Researcher: How does a small binder grip a helical surface where greasy side chains lie among charged ones? It has to cover the former without stranding the latter away from water. Our target is a co-chaperone DjlA N-terminal domain-containing protein from Planctomycetia.

The target sequence is: MKPLDHLKNLVVMAAADGSLDEQEISLMMDRCYQLGLSEEDLEKAISFASSSDARLILPVDRTEQNQMLADLIRMMAADGKLLEVEKRLFALAAAKMGIDKIELDALIDQLVGKYP

The starting minibinder is: MPEKYKGLSPEERAIAERLDEIAEETGGKVFKKIREQPKAKYDENPEAKEKAKRLRKKWESGELKQ

A model of the two together, with the target as the first chain:
Amino acid sequence: MKPLDHLKNLVVMAAADGSLDEQEISLMMDRCYQLGLSEEDLEKAISFASSSDARLILPVDRTEQNQMLADLIRMMAADGKLLEVEKRLFALAAAKMGIDKIELDALIDQLVGKYP
Amino acid sequence: MPEKYKGLSPEERAIAERLDEIAEETGGKVFKKIREQPKAKYDENPEAKEKAKRLRKKWESGELKQ
């Protein structure tokens, strides 16, 4: 999966309710640094998320799928609300990639640091 | 939950409802914990914080939406 596509997914999730807060932008910037992407790349991802073509770009590799779903959960959690539009987007992506309730539970356990 | 996730397939709905169950069962603590995990890089990097503020302003002005 292209690093820019991962970043686009994060912005699509964060912008799903029509706004971006500083906590969501900070998370995007952290991933941008970790992916070796530029500030220009982040601006491209934001423009994509604002376009009529905005959608989640699903990876085919299970490791990349888990990494993306983990970051989507972190983005949903970033504003302290789990909005219905965000949960819908997450559920559509997870189901299409074959993630079920058991795998979701395991992913959340990993995210809260139960298995460092 | 009669109409909350109308339009989702059974598989999709199960996932969305599981997120709701986890939030309710923990009083939101699980997602608060996830939110609070490793943000130290950005809390300690004033240049990154200033860049985030500039990007937010561009978003609010509509500069990046077109």

Modeller: In that design, the binder's first helix lies against the target's Lys87, Phe90 and Leu104, its second against Ala77, Leu82 and Val112, and its third against Ile25, Met29 and Ile46. All structures and outcomes here are computed, and none has been checked by experiment.

Researcher: Each mutant carries one substitution in the binder and is compared with the baseline, the best design so far. What does Ala52 to Ile do in the third helix?

Modeller: Predicted binding is about the same. Alanine touches the target's Ile25, while isoleucine also reaches Glu22, Ser26 and Met29. The wider contact brings no clear benefit, so the baseline stays.

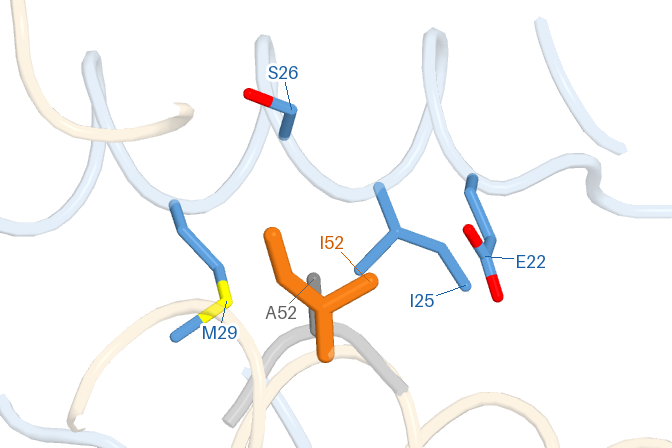
Ala52 to Ile beside Glu22, Ile25, Ser26 and Met29, with the old side chain gray, the new one orange and target residues blue. In every panel, a dashed line is a polar contact in that particular model; the text goes by what most predictions agree on, which may be fewer bonds.

Researcher: And Ala16 to Ser, in the first helix?

Modeller: The calculation is indifferent. Both small side chains only graze the target's Lys87 and Ala91, so the added hydroxyl probably has little to gain or disturb.

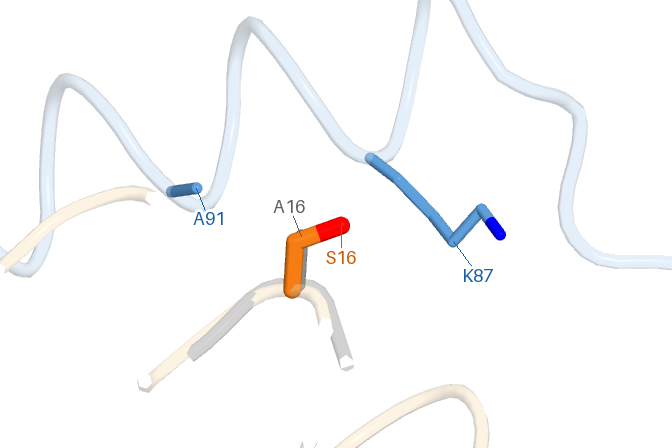
Ala16 to Ser near the target's Lys87 and Ala91.

Researcher: What about Arg56 to Phe, in the third helix?

Modeller: Predicted binding hardly changes. The ring keeps arginine's contacts with the target's Glu22 and Ile25 and adds Asp21, while some binder loop contacts fall away. A positive charge seems dispensable here, despite the acidic neighbours.

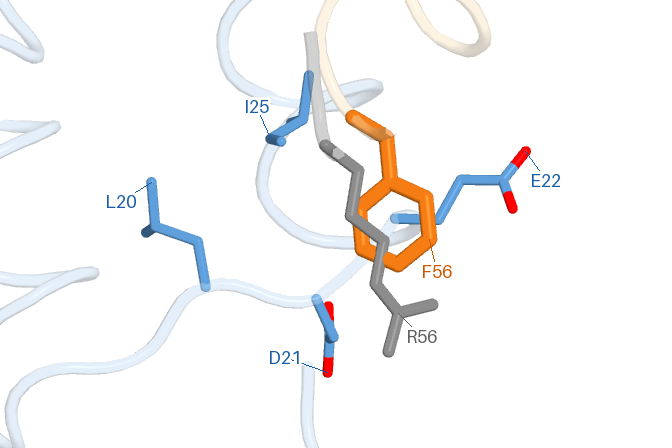
Arg56 to Phe with the target's Leu20, Asp21, Glu22 and Ile25.

Researcher: How does Glu17 to Met fare?

Modeller: It is neutral in the calculation. This first-helix position makes no lasting contact with the target as either residue, which likely explains it.

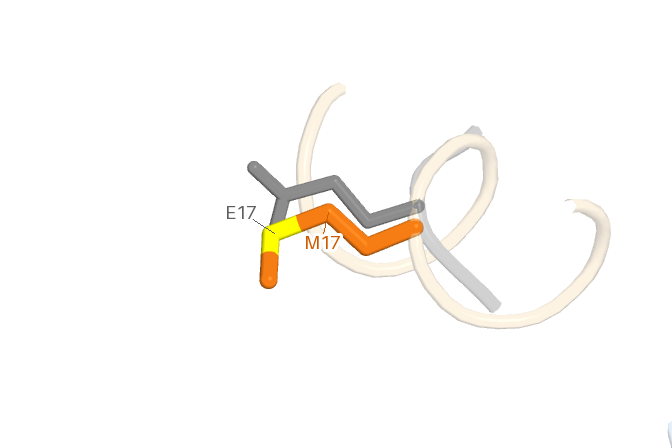
Glu17 to Met, with no target residue near enough to draw.

Researcher: And nearby, Ile15 to Leu?

Modeller: Predicted binding stays level. Both isomers touch the target's Ala91, Ala94 and Ala95, but leucine trades Phe90 for Asp100, Lys101 and Leu104. Either shape appears to suit this patch, and Ile15 remains.

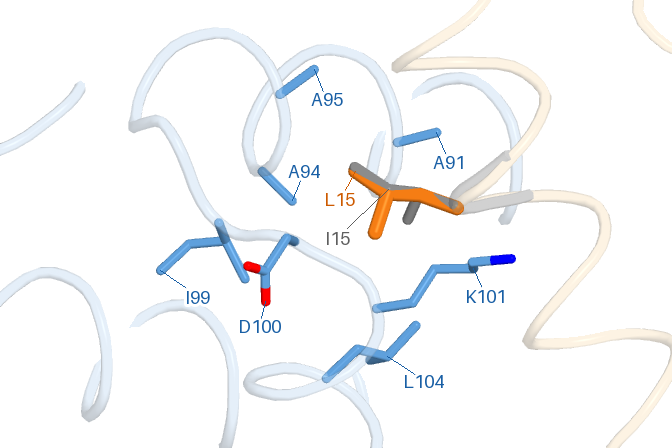
Ile15 to Leu among the target's Ala91, Ala94, Ala95, Lys101 and Leu104.

Researcher: What happens with Ala48 to Leu, in the third helix?

Modeller: Predicted binding is much stronger, and this mutant becomes the baseline. Alanine scarcely reaches the target's Met29, whereas leucine rests against both Met29 and Tyr33, plausibly covering exposed hydrophobic surface. The preceding binder loop also engages: Lys39 meets the target's Ser26, and the backbones of Ala40 and Lys41 hydrogen-bond to its Asp30, although the binder's Tyr42 gives up contact with Tyr33.

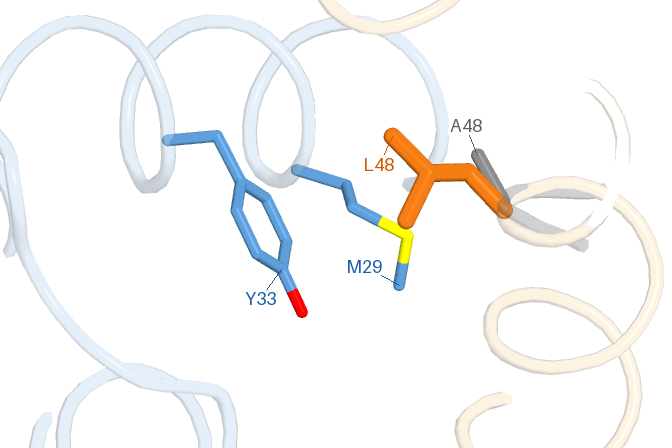
Ala48 to Leu beside the target's Met29 and Tyr33.

Researcher: With Leu48 in place, what does Lys58 to Asn do?

Modeller: It is disfavored by the calculation. Lysine forms a salt bridge from the third helix to the target's Glu43, which the shorter, neutral asparagine cannot replace. The binder's tail also loses contacts with the target's Glu43, Ser47 and Ser50, so the bridge may help hold that end down.

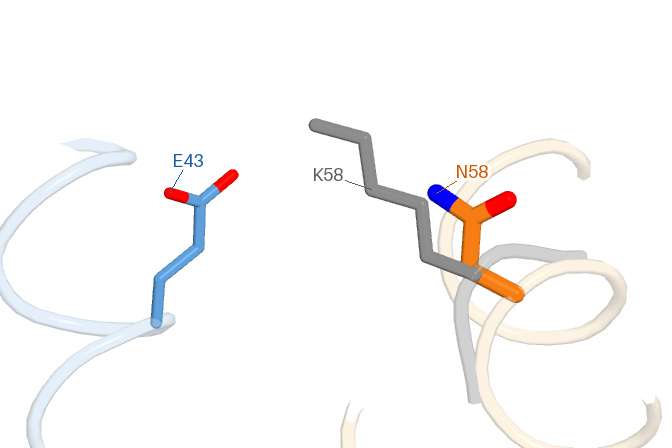
Lys58 to Asn near the target's Glu43.

Researcher: And Lys51 to Ile, in the same helix?

Modeller: Predicted binding is essentially unchanged. Lysine skims the target's Met29, Tyr33 and Glu39, and isoleucine sits more closely against Met29 and Glu39. Better hydrophobic contact may be offset by removing a positive charge beside an acid. Lys51 stays.

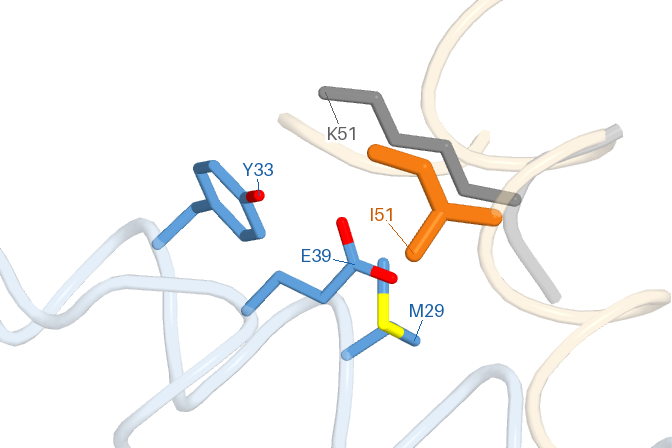
Lys51 to Ile with the target's Met29, Tyr33 and Glu39.

Researcher: What about Glu11 to Tyr, in the first helix?

Modeller: Predicted binding is weaker. Glutamate only brushes the target's Ala95, while tyrosine lies against Ala95, Gly98 and Ile99 and hydrogen-bonds to the backbone there. Those local gains don't explain the result. However, the binder's Lys39 and Ala40 lose contacts with the target's Ser26, Leu27 and Asp30, which may outweigh them.

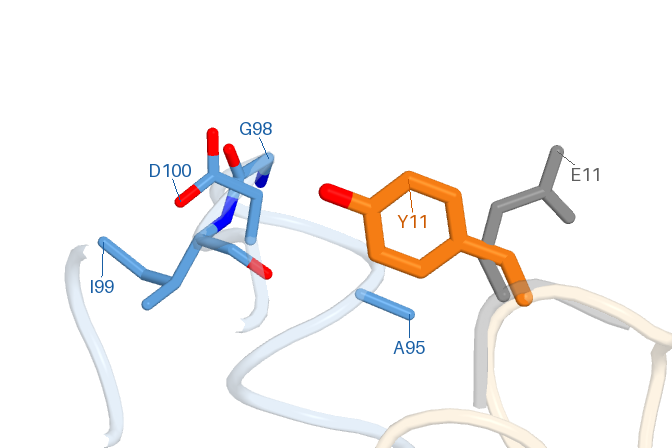
Glu11 to Tyr beside the target's Ala95, Gly98, Ile99 and Asp100.

Researcher: How does Phe31 to Tyr fare in the second helix?

Modeller: The calculation disfavors it. Phenylalanine nestles among the target's Ala77, Leu82 and Ile108, but tyrosine keeps only Leu82. This nonpolar pocket probably offers the hydroxyl neither room nor a partner.

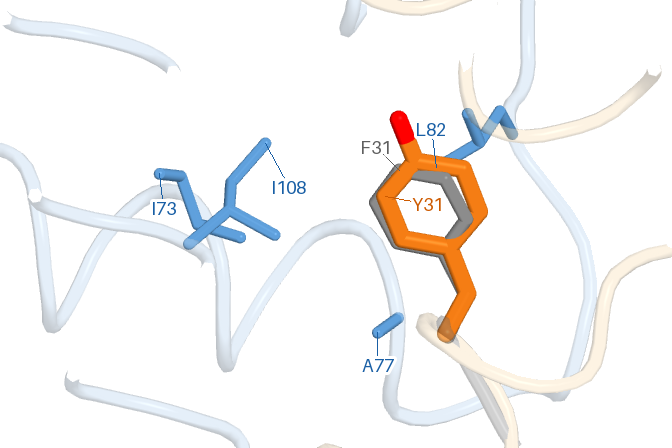
Phe31 to Tyr among the target's Ile73, Ala77, Leu82 and Ile108.

Researcher: And Tyr42 to Arg, in the loop before the third helix?

Modeller: That gives weaker predicted binding. Tyrosine lies against the target's Ser26, Met29 and Asp30, with its backbone hydrogen-bonded to Asp30. Arginine holds none of these, and the binder's Lys39 loses contacts too. The ring seems to seat the loop in a way that a charge complementary to Asp30 cannot.

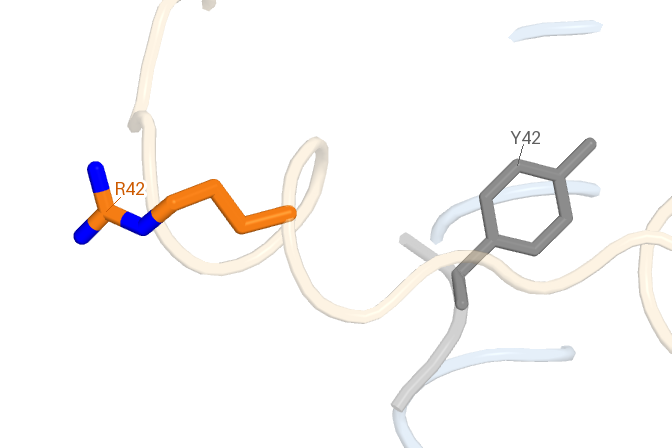
Tyr42 to Arg, with the old binder laid onto the new pose and no target residue near enough to draw.

Researcher: What does Leu48 to His do?

Modeller: Predicted binding is weaker than the baseline's. Leucine covers the target's Met29 and Tyr33, whereas histidine just grazes Met29. Its flat, polar ring is presumably a poorer match for that surface, so bulk alone seems insufficient.

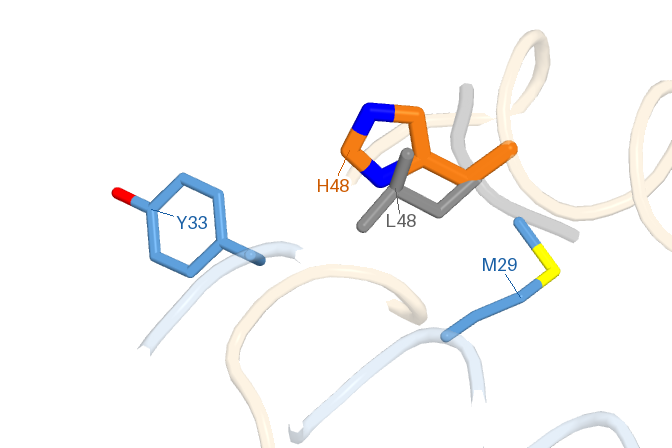
Leu48 to His beside the target's Met29 and Tyr33.

Researcher: And Tyr42 to Glu?

Modeller: It is heavily disfavored by the calculation. As with arginine, the tyrosine's contacts vanish, along with those from the binder's Lys39 to the target's Ser26, Leu27 and Asp30. Losing the ring is the likely shared cause, and repulsion from Asp30 could explain glutamate's larger penalty.

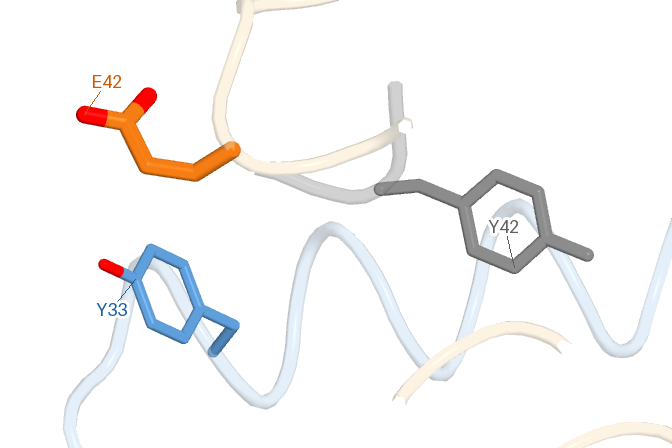
Tyr42 to Glu near the target's Tyr33, with the old binder laid onto the new pose.

Researcher: What about Arg56 to Pro?

Modeller: Predicted binding is far weaker. In this baseline arginine touches the target's Asp21 and Ile25, and proline keeps only Ile25. Further along, the binder's Trp59 and Gln66 lose the target's Ser19 and Ser51, respectively. Since phenylalanine is tolerated in the starting design, the trouble is probably less the lost charge than proline distorting the helix, as it lacks a backbone NH.

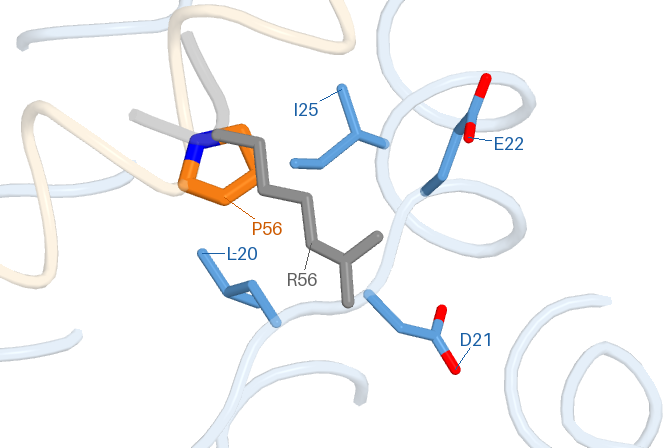
Arg56 to Pro with the target's Leu20, Asp21, Glu22 and Ile25.

Researcher: How does Leu19 to Asp fare in the first helix?

Modeller: Predicted binding is much weaker, and the mutant cannot be placed reliably on the target, so its contacts are unknown. Leucine sits against the target's Phe90, Leu104 and Lys87. Burying a carboxylate there would likely cost more than the nearby lysine could repay.

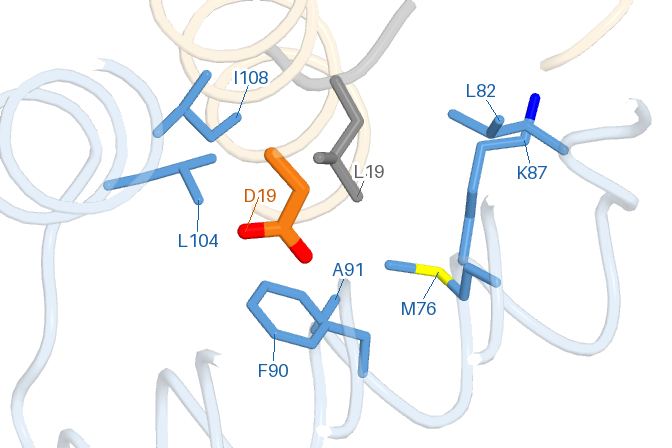
Leu19 to Asp laid onto the earlier pose, among target residues including Lys87, Phe90 and Leu104.

Researcher: And Lys41 to Leu, in the loop?

Modeller: The calculation favors it, and it joins Leu48 in the baseline. Both residues touch the target's Tyr33 and Gln34 and hydrogen-bond through their backbone to Asp30, so the contacts don't explain the gain. Leucine may simply be a better nonpolar partner for the aromatic ring.

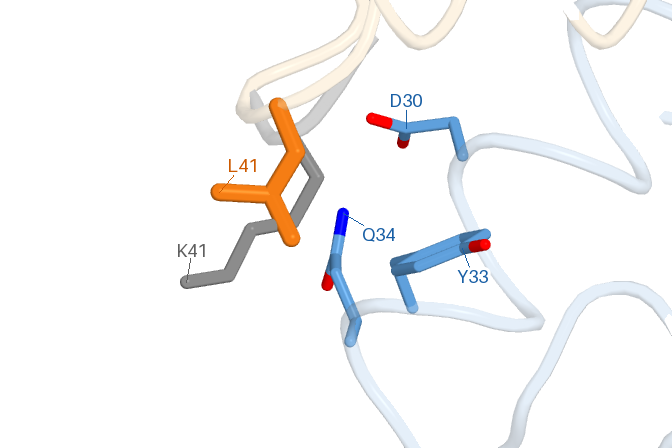
Lys41 to Leu with the target's Asp30, Tyr33 and Gln34.

Researcher: On that background, what does Leu48 to Ala do?

Modeller: It makes predicted binding far weaker. Alanine loses the target's Tyr33 and hardly reaches Met29, while the binder's Lys39 and Ala40 lose contacts with the target's Leu27 and Asp30. This mirrors the forward substitution and suggests that Leu48 supports the loop even with Leu41 present.

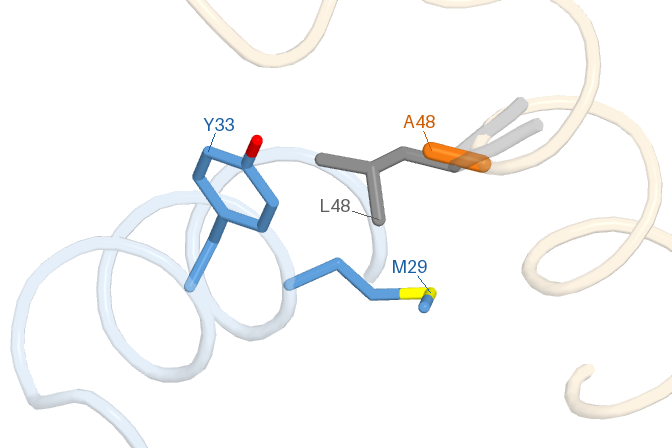
Leu48 to Ala beside the target's Met29 and Tyr33.

Researcher: And Ile15 to Leu on this baseline?

Modeller: Predicted binding is again about the same. Leucine makes the same trade of the target's Phe90 for Asp100, Lys101 and Leu104, so the tolerance holds in both backgrounds. Ile15 is retained.

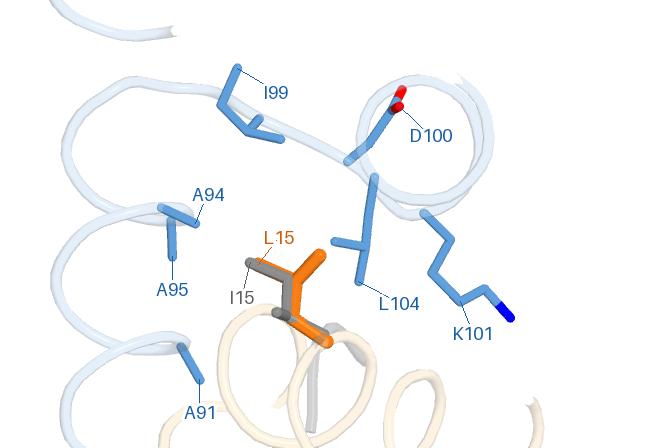
Ile15 to Leu among the target's Ala91, Ala94, Ala95, Lys101 and Leu104.

Researcher: What about Ala52 to Ser?

Modeller: The calculation shows no real preference. Alanine now only skirts the target's Ile25 and Met29, and serine does likewise while edging toward Ser26. With isoleucine also neutral, this position seems undemanding.

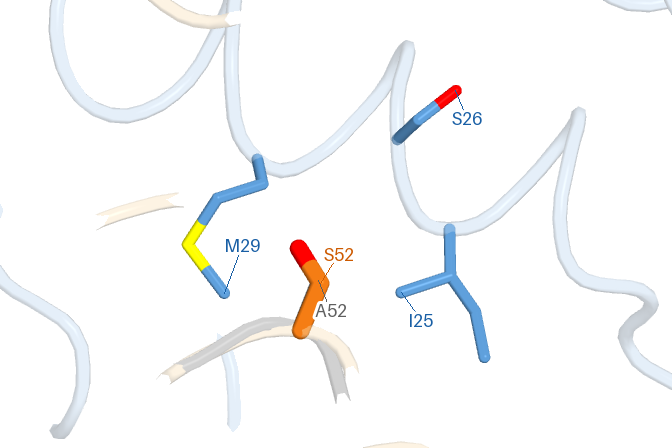
Ala52 to Ser near the target's Ile25, Ser26 and Met29.

Researcher: Which design comes out best overall?

Modeller: The one carrying Ala48 to Leu and Lys41 to Leu. Its predicted binding is much stronger than the starting design's, and its interface is modelled with confidence.

Its sequence is: MPEKYKGLSPEERAIAERLDEIAEETGGKVFKKIREQPKALYDENPELKEKAKRLRKKWESGELKQ

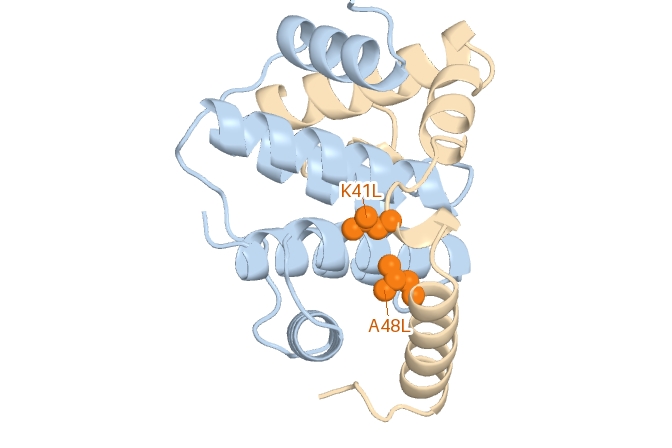
The final complex, with the target pale blue, the binder pale orange and the substituted Leu41 and Leu48 side chains as orange spheres.

Researcher: So what does this target want from a binder?

Modeller: The predictions favor nonpolar cover for the target's Met29 and Tyr33, supplied by the binder's Leu48 and Leu41, with Tyr42 seated alongside and the loop backbone hydrogen-bonded to the target's Asp30. They also favor the binder's Leu19 against the target's Phe90 and Leu104, its Phe31 in the pocket around Leu82, and its Lys58 paired with Glu43. Binder positions 15, 16, 17, 51 and 52 tolerate the alternatives tried, and extra contact alone does not ensure stronger predicted binding.

The calculation argues against a charge at binder position 19 or 42, a hydroxyl on the ring at 31, a small or polar residue at 48, tyrosine at 11, losing the salt bridge at 58, and proline at 56 within the third helix.